Shaping a nanobody against RraB

A patch of beta sheet gives a binder few deep pockets to fill. At this site on RraB, a bacterial inhibitor of ribonuclease E, leucines and glycines lie among acidic side chains and an arginine. The chemical problem is to cover the nonpolar surface without stranding the nearby charges and backbone groups, which lose water as a partner arrives.

Target sequence: MQTAAADTDLLETLDGQGDDFSVPRDVDFLMRAPSHEKATVAAGFINDHQYGVATTQKLNGEHTVSVTIHMAIQQHVVLSVSGFMECVASLFGLDYDGWGCTAQKHQP

Starting nanobody: QVQLVESGGGLVQPRGSLRLSCAASGFIGSFNYMSWYRQAPGKEREMVSTIRTRSGSANYSDSVKGRFTISRDNAKNTVYLHMNSLKPEDTAVYYCNAIWANMEPWGQGTQVTVSS

The predicted pose of the binder on its target:
Amino acid sequence: MQTAAADTDLLETLDGQGDDFSVPRDVDFLMRAPSHEKATVAAGFINDHQYGVATTQKLNGEHTVSVTIHMAIQQHVVLSVSGFMECVASLFGLDYDGWGCTAQKHQP
Amino acid sequence: QVQLVESGGGLVQPRGSLRLSCAASGFIGSFNYMSWYRQAPGKEREMVSTIRTRSGSANYSDSVKGRFTISRDNAKNTVYLHMNSLKPEDTAVYYCNAIWANMEPWGQGTQVTVSS
């Protein structure tokens, strides 16, 4: 499972930076589309069902969809959401590029 | 705060080699892209190489193709630029850049000088 392994690697890096996974933050899930039309359709599906806030843009000549969810990143939670986003990308003919977020330090 | 920190620059002789590193802190994730740019004195900043972080697919400017290699260590959220067959024309400040959704952080730069 390449997505699960990649997500685990990201969580290990965040843990090494002292991140508090329970603190909600904006998490972006990234997809690449072969066309503007496919990006727009996938973004529309996500927005219509309120799975997150999806935006489309063209980055370095590629069409992308960015889905933002305000969420905690405990392993079980983020792996489940990441897996869902990979499935959505596949259903709409997009490539899933993983997720990213800002590190959140432990609150005193 | 998201920070990119370049290292590995220095003085090198022509046809020498150098490895630059760019480490990200305060952000962990699949940036859409991480890139190297360079700027020589009195010149415009130019793209050197870019990599898609998840797939590892890379692109290079014509001036460095075959001589430079960009690579990434996902576990360290770090990108490298392996520079071989260096020329005096490669002398510049090298900057790391990343693109993530609506963010585009830049590093402070690292000086590379190829003696003439």

Residues are numbered sequentially along each chain, not by an antibody scheme. Every structure and binding change here is a computational prediction, not an observation. Each step makes substitutions in the running best, initially the starting nanobody, and is compared with it.

Step 1. In the binder's first recognition loop, CDR1, phenylalanine 27 goes to tryptophan and asparagine 32 to tyrosine. Phe27 lies against the target's Gly100 and Cys101, and Asn32 against its Leu30. Predicted affinity rises, and both substitutions are kept. Trp27 has the same partners, while Tyr32 adds the target's Leu59 and Asp97 and hydrogen-bonds to its Glu62. A ring with a polar tip suits such mixed surroundings, so tyrosine is the likelier contributor, though it is not tested alone.

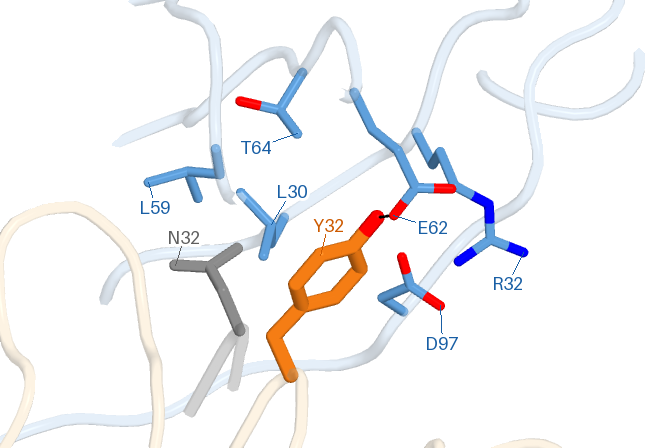
Asparagine 32 to tyrosine near target Leu30, Leu59, Glu62 and Asp97, with the old side chain gray, the new one orange and target residues blue. In every panel, a dashed line is a polar contact in that particular model; a bond that most other predictions lack is treated as absent in the text.

Step 2. Serine 30 goes to threonine, tyrosine 33 to phenylalanine and, in CDR2, arginine 54 to lysine. Ser30 pairs backbones with the target's Trp99, and Tyr33 meets its Asn60 and hydrogen-bonds to Glu62. Arg54 contacts target Thr3, Tyr96 and Asp97. The variant outperforms in silico and becomes the running best. Thr30 keeps the pairing and adds target Gly98, Phe33 loses the Glu62 hydrogen bond, and Lys54 holds the Tyr96 backbone and Asp97. The binder's Tyr32 also reaches target Thr64. A snugger fit may outweigh the lost polar contacts.

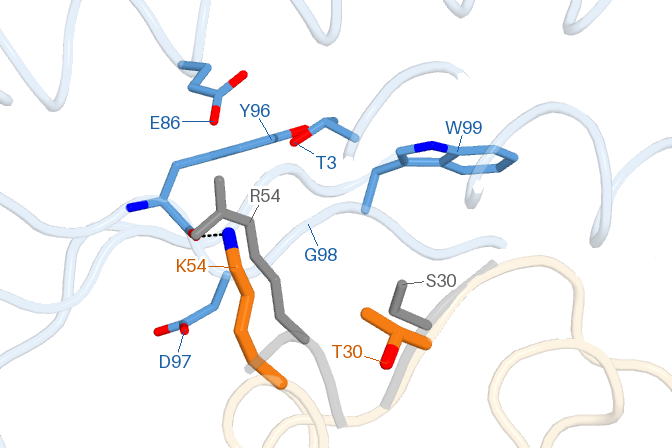
Arginine 54 to lysine and serine 30 to threonine, beside target Tyr96, Asp97, Gly98 and Trp99.

Step 3. Tryptophan 27 goes to serine, isoleucine 28 to threonine and, in CDR3, tryptophan 100 to arginine. The tryptophans flank the target's Gly100, and Ile28 nestles among its Leu14, Ile73, Trp99 and their neighbors. Predicted affinity falls sharply, so the running best stands. Ser27 only grazes the target, and Thr28 retains just a backbone hydrogen bond to its Cys101. Arg100 still lies over target Asp28 and Leu30. Giving up so much hydrophobic surface at once is the probable cost.

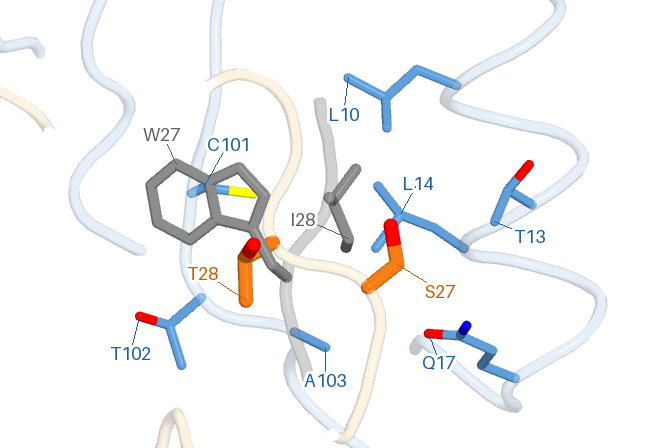
Isoleucine 28 to threonine and tryptophan 27 to serine, near target Leu14, Gln17, Cys101 and Ala103.

Step 4. Glycine 29 goes to glutamine and tyrosine 32 to arginine. Gly29 brushes the target's Leu10, Leu14, Trp99 and Gly100, while Tyr32 spans its leucines and bonds to Glu62. By the model, this variant is far less likely to bind, and it is dropped. No reliable placement emerges, so there are no new contacts to read. Position 29 may lack room for a side chain, although the missing tyrosine could also matter.

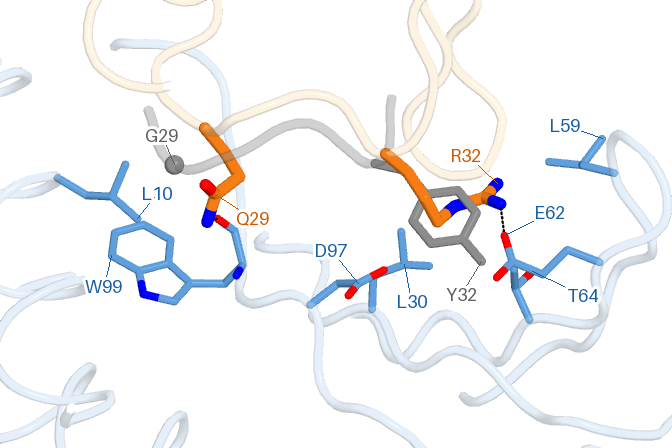
Tyrosine 32 to arginine and glycine 29 to glutamine, with target Leu10, Leu30, Glu62 and Trp99.

Step 5. Glycine 29 goes to leucine, threonine 30 to aspartate and tyrosine 32 to histidine. The original residues run from the target's Trp99 and Gly98 across to its Leu30 and Glu62. The variant underperforms badly in silico and is set aside. The model cannot settle on a bound arrangement. Leucine might crowd the loop, and aspartate might be repelled by the target's Asp97, but neither explanation is isolated.

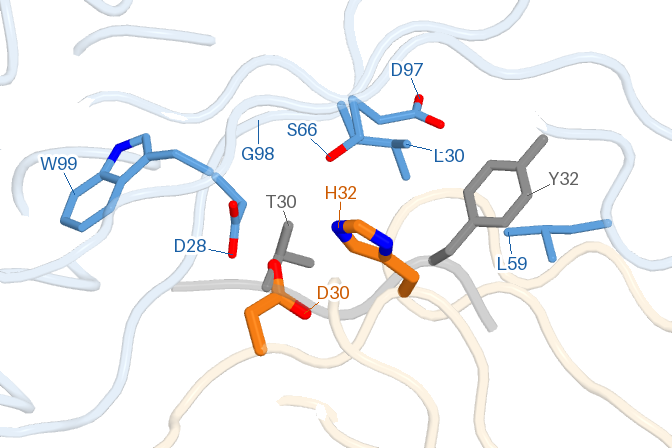
Tyrosine 32 to histidine and threonine 30 to aspartate, with target Asp28, Leu30, Asp97 and Trp99.

Step 6. Glycine 26 goes to threonine and tyrosine 32 to glycine. Gly26 makes a backbone hydrogen bond with the target's Ala103, and Tyr32 covers the patch around its Leu30 and Leu59. A steep fall in predicted affinity leaves the running best unchanged. Both sets of contacts dwindle to glancing ones, the nanobody shifts, and its Ile28 leaves target Asp19, Ile73 and Trp99. Loosening CDR1 at two points plausibly unseats the loop.

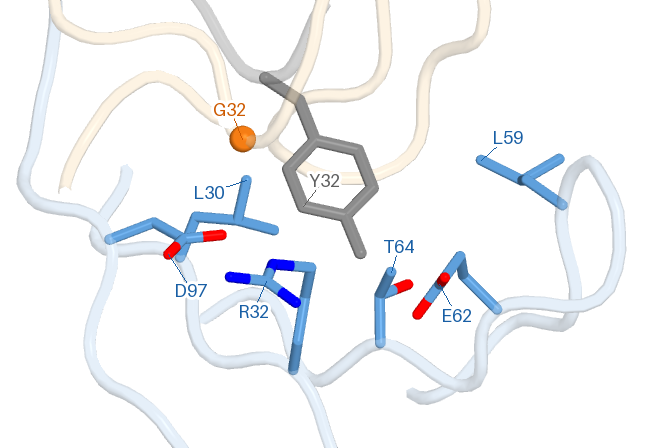
Tyrosine 32 to glycine, beside target Leu30, Leu59, Glu62 and Asp97.

Step 7. Glycine 29 goes to phenylalanine, arginine 52 in CDR2 to glycine, and asparagine 102 in CDR3 to aspartate. Gly29 sits by the target's Trp99, Arg52 forms a salt bridge with its Glu62, and Asn102 skims its Gln57. Predicted affinity drops heavily, and nothing is carried forward. The modelled complex is too uncertain to interpret. Bulk at position 29 is again a suspect, as is a more negative binder facing an acidic site.

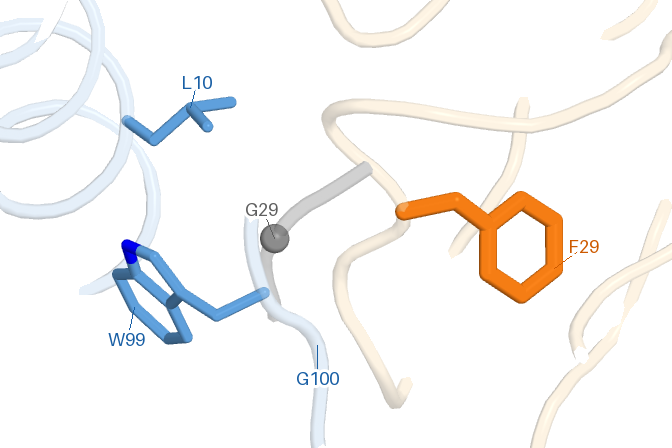
Glycine 29 to phenylalanine, with the variant laid onto the earlier design's pose near target Leu10, Trp99 and Gly100.

Step 8. Tyrosine 32 goes to lysine and lysine 54 to phenylalanine. Tyr32 hydrogen-bonds to the target's Glu62 amid its leucines, and Lys54 to the backbone of its Tyr96. Predicted affinity holds about level, so the running best stays. Lys32 keeps target Leu30 and makes a salt bridge with Glu62, while Phe54 spreads over target Thr3, Tyr96, Asp97 and Gly98. The binder's Arg52 gains a salt bridge to Asp97. Gains and losses may cancel, which suggests that tyrosine is not the only workable choice at 32.

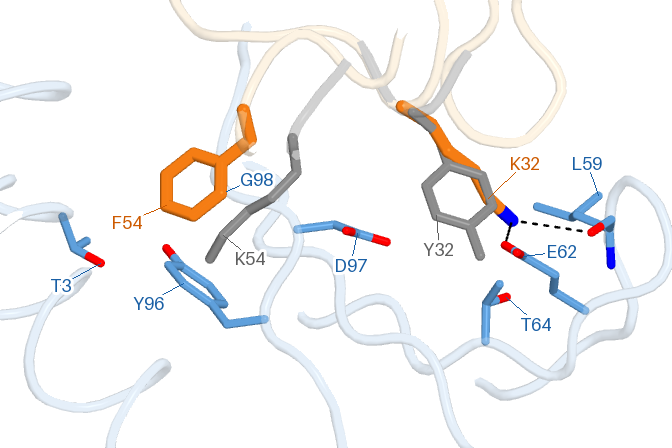
Tyrosine 32 to lysine and lysine 54 to phenylalanine, with target Leu59, Glu62, Tyr96 and Asp97.

Step 9. Phenylalanine 33 goes to tyrosine and arginine 52 to lysine. Phe33 rests on the target's Asn60, and Arg52 pairs with its Glu62 while lying against its Arg32. The model finds binding much less likely, and both substitutions are discarded. Tyr33 keeps Asn60 and Lys52 keeps the salt bridge, but the contact with target Arg32 goes. The binder's Tyr32 and Trp100 also lose a little coverage. Arginine's flat guanidinium group may matter beyond its charge, though these small differences hardly explain so large a drop.

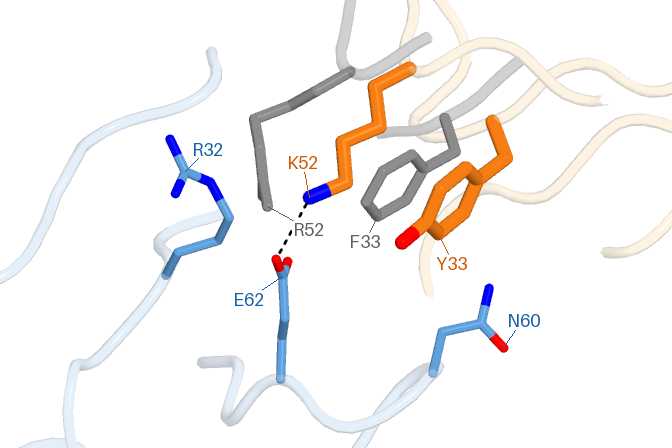
Phenylalanine 33 to tyrosine and arginine 52 to lysine, near target Arg32, Asn60 and Glu62.

Step 10. Tryptophan 27 goes to phenylalanine, as does tryptophan 100. Trp27 covers the target from Gly100 to Thr102, and Trp100 covers its Asp28, Leu30 and Gly98 to Gly100. Predicted affinity rises, making this the running best. Each smaller ring keeps most of its partners, and the binder's Ile99 and Ala101 now reach target Leu59 and Asp28, respectively. Less bulk may let CDR3 settle closer to the sheet.

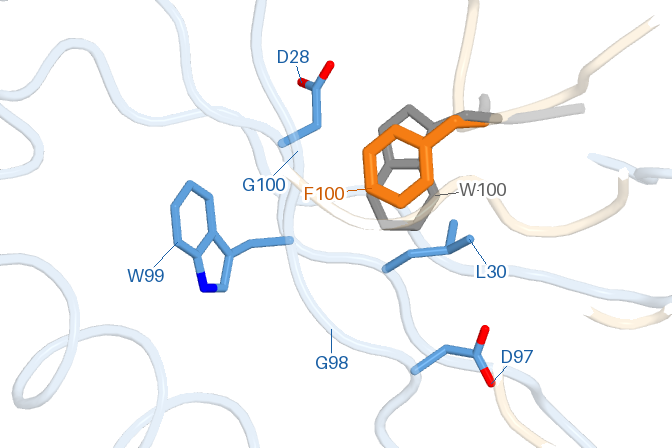
Tryptophan 100 to phenylalanine, over target Asp28, Leu30, Trp99 and Gly100.

Step 11. Phenylalanine 27 goes to tryptophan and, in CDR3, isoleucine 99 to methionine. Phe27 touches the target's Gly100 and Cys101, and Ile99 its Leu59. In silico the pair underperforms by a wide margin and is rejected. Both new residues keep those partners, and only the binder's Phe33 loses a contact, with target Glu62. That says little about the cause. Since earlier running bests carry Trp27, flexible methionine in place of branched isoleucine is the stronger suspect.

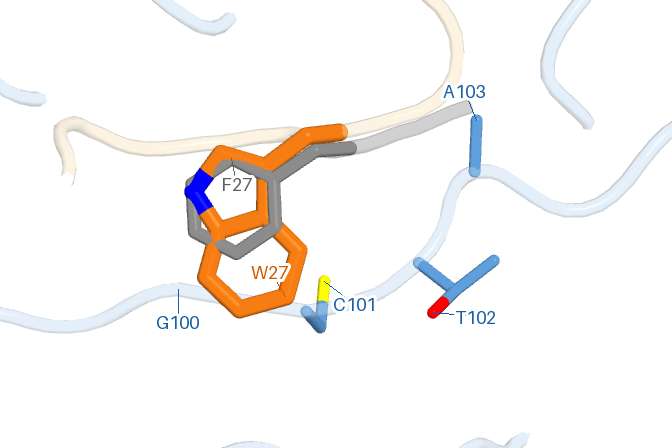
Phenylalanine 27 to tryptophan, beside target Gly100, Cys101, Thr102 and Ala103.

Step 12. Lysine 54 goes to glycine and, in CDR3, methionine 103 to aspartate. Lys54 engages the target's Tyr96 backbone and Asp97, while Met103 lightly touches its Asp28 and Thr102. Predicted affinity falls a long way, and the running best is retained. Neither replacement makes a firm contact, the nanobody moves, and its Tyr32 loses the bond to target Glu62. Removing a positive charge and adding a negative one probably suits this acidic surface poorly.

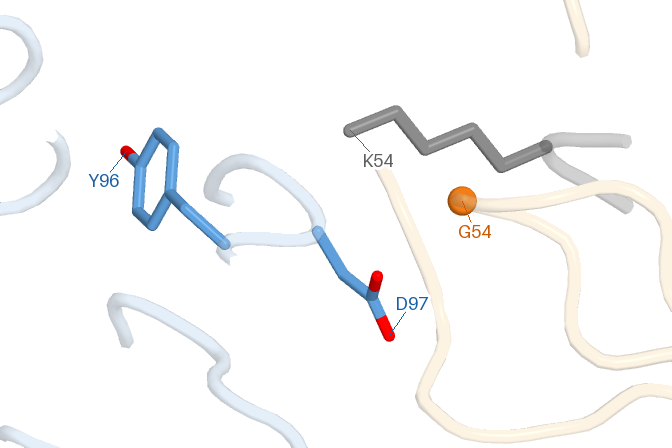
Lysine 54 to glycine, next to target Tyr96 and Asp97.

Step 13. Methionine 34 in CDR1 goes to arginine, while in CDR3 asparagine 102 goes to lysine and glutamate 104 to aspartate. Only Asn102 reaches the target, faintly, at Asp28 and Gln57. The model rates this variant more likely to bind, and all three substitutions are carried forward. Lys102 skims target Gln57 and Thr68, the other two make no lasting contact, and the binder's Phe100 adds target Gly98. Contacts offer little explanation, but extra positive charge may help at a distance.

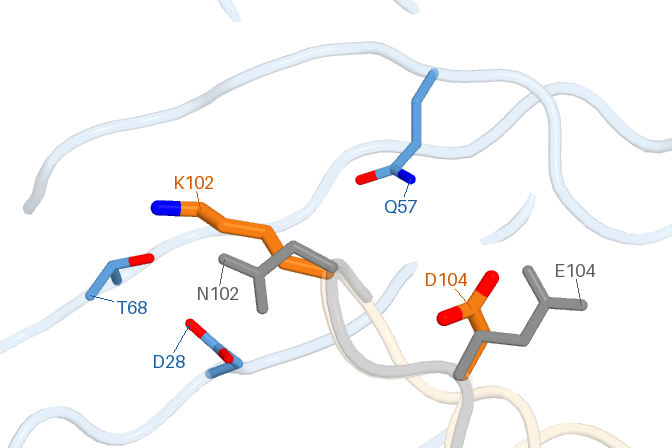
Asparagine 102 to lysine and glutamate 104 to aspartate, with target Asp28, Gln57 and Thr68.

Step 14. Phenylalanine 27 goes to tryptophan and isoleucine 99 to methionine, now in the updated running best. The old residues still meet the target's Gly100 and Cys101, and its Leu59, respectively. Predicted affinity falls sharply, and the pair is left behind. Trp27 keeps its partners, but Met99 only grazes target Leu59 and Asn60, and the binder's Phe33 again loses target Glu62. Small gains by the binder's Ile28 and Thr30 apparently cannot offset a looser fit here.

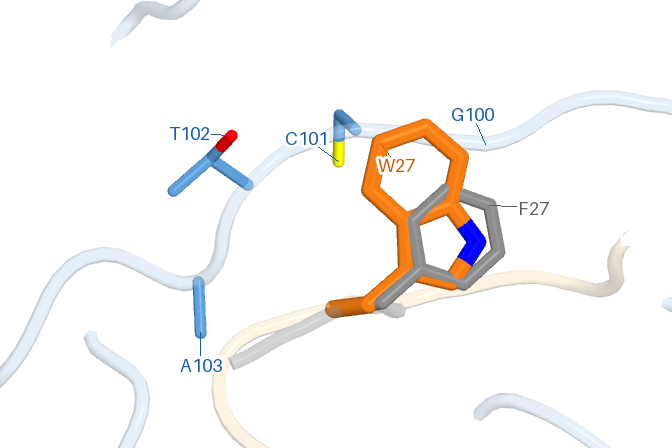
Phenylalanine 27 to tryptophan, near target Gly100, Cys101, Thr102 and Ala103.

Step 15. Isoleucine 99 goes to methionine and methionine 103 to isoleucine. Ile99 leans on the target's Leu59, and Met103 brushes its Asp28 and Thr102. The swap strongly underperforms in silico and is not adopted. Met99 drifts off the target and Ile103 only skims its Thr102. The binder's Phe33 loses target Glu62, and its Ala101 loses a backbone hydrogen bond to target Gln57. Met99 is common to three large predicted losses, implicating it even though it never appears alone.

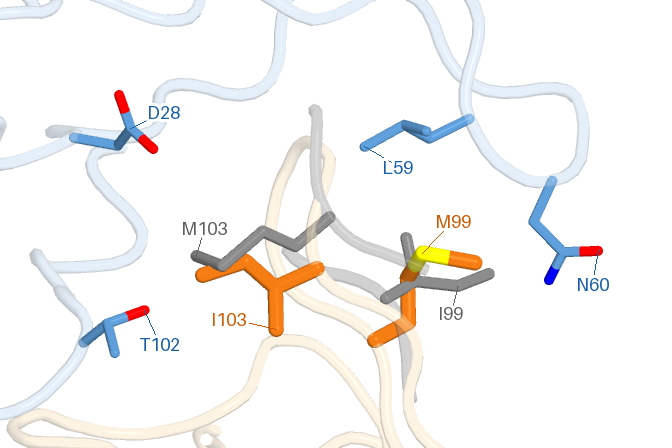
Methionine 103 to isoleucine and isoleucine 99 to methionine, with target Asp28, Leu59, Asn60 and Thr102.

Step 16. Glycine 29 goes to alanine, phenylalanine 33 to histidine and arginine 52 to tryptophan. Gly29 lies by the target's Trp99 and Gly100, Phe33 on its Asn60 and Glu62, and Arg52 pairs with that glutamate. Binding becomes far less likely, by the model, so the running best remains. His33 hydrogen-bonds to target Asn60 and Trp52 lies against target Arg32 and Glu62, but the salt bridge is gone. The nanobody shifts, and its Phe27 leaves target Gly100 and Cys101. Even alanine's methyl group may disturb CDR1, though the lost charge could be equally responsible.

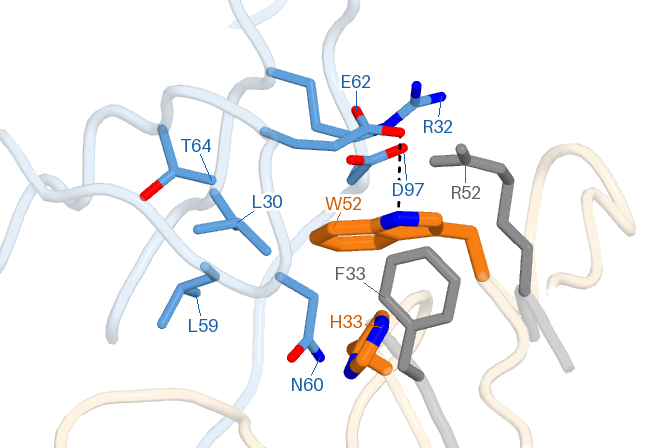
Arginine 52 to tryptophan and phenylalanine 33 to histidine, near target Arg32, Asn60 and Glu62.

The overall best is the design from step 13, which combines Thr30, Tyr32, Phe33, Arg34, Lys54, Phe100, Lys102 and Asp104. It far outperforms the starting nanobody in silico, and the model is confident about its interface.

Final nanobody: QVQLVESGGGLVQPRGSLRLSCAASGFIGTFYFRSWYRQAPGKEREMVSTIRTKSGSANYSDSVKGRFTISRDNAKNTVYLHMNSLKPEDTAVYYCNAIFAKMDPWGQGTQVTVSS

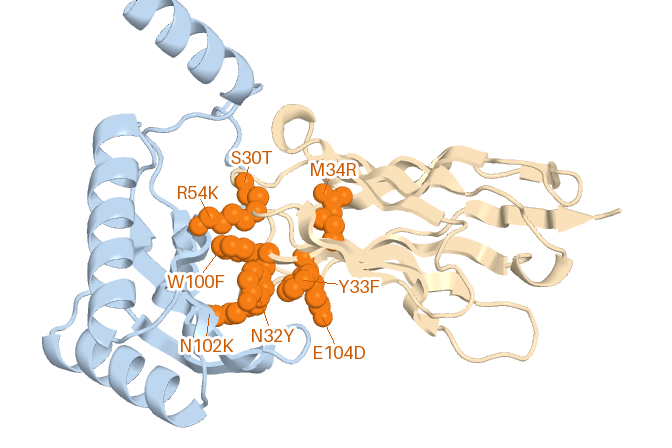
The whole final complex, with the target pale blue, the binder pale orange and side chains that differ from the start as orange spheres.

The predictions favor a binder that lays CDR1 along the target's backbone, with Gly26 bonding to target Ala103 and Ile28 to target Cys101. Hydrophobic side chains build on that pairing. In the binder, Phe27 and Phe100 flank the target's Gly100, Ile28 reaches its Ile73 and Trp99, and Ile99 meets its Leu59. Around the target's Glu62, the favored set is Tyr32 for leucine contact and a hydrogen bond, Phe33 for a nonpolar face, and Arg52 for a salt bridge. The binder's Lys54 bonds to the target's Tyr96 backbone, although phenylalanine there, paired with Lys32, does about as well in the model.

Because substitutions come in groups, the warnings are inferences. The predictions favor keeping glycine at binder position 29, arginine at 52 and isoleucine at 99. They also argue against trading the hydrophobic anchors for polar residues, stripping the side chain from position 32 or 54, and adding negative charge near this already acidic site.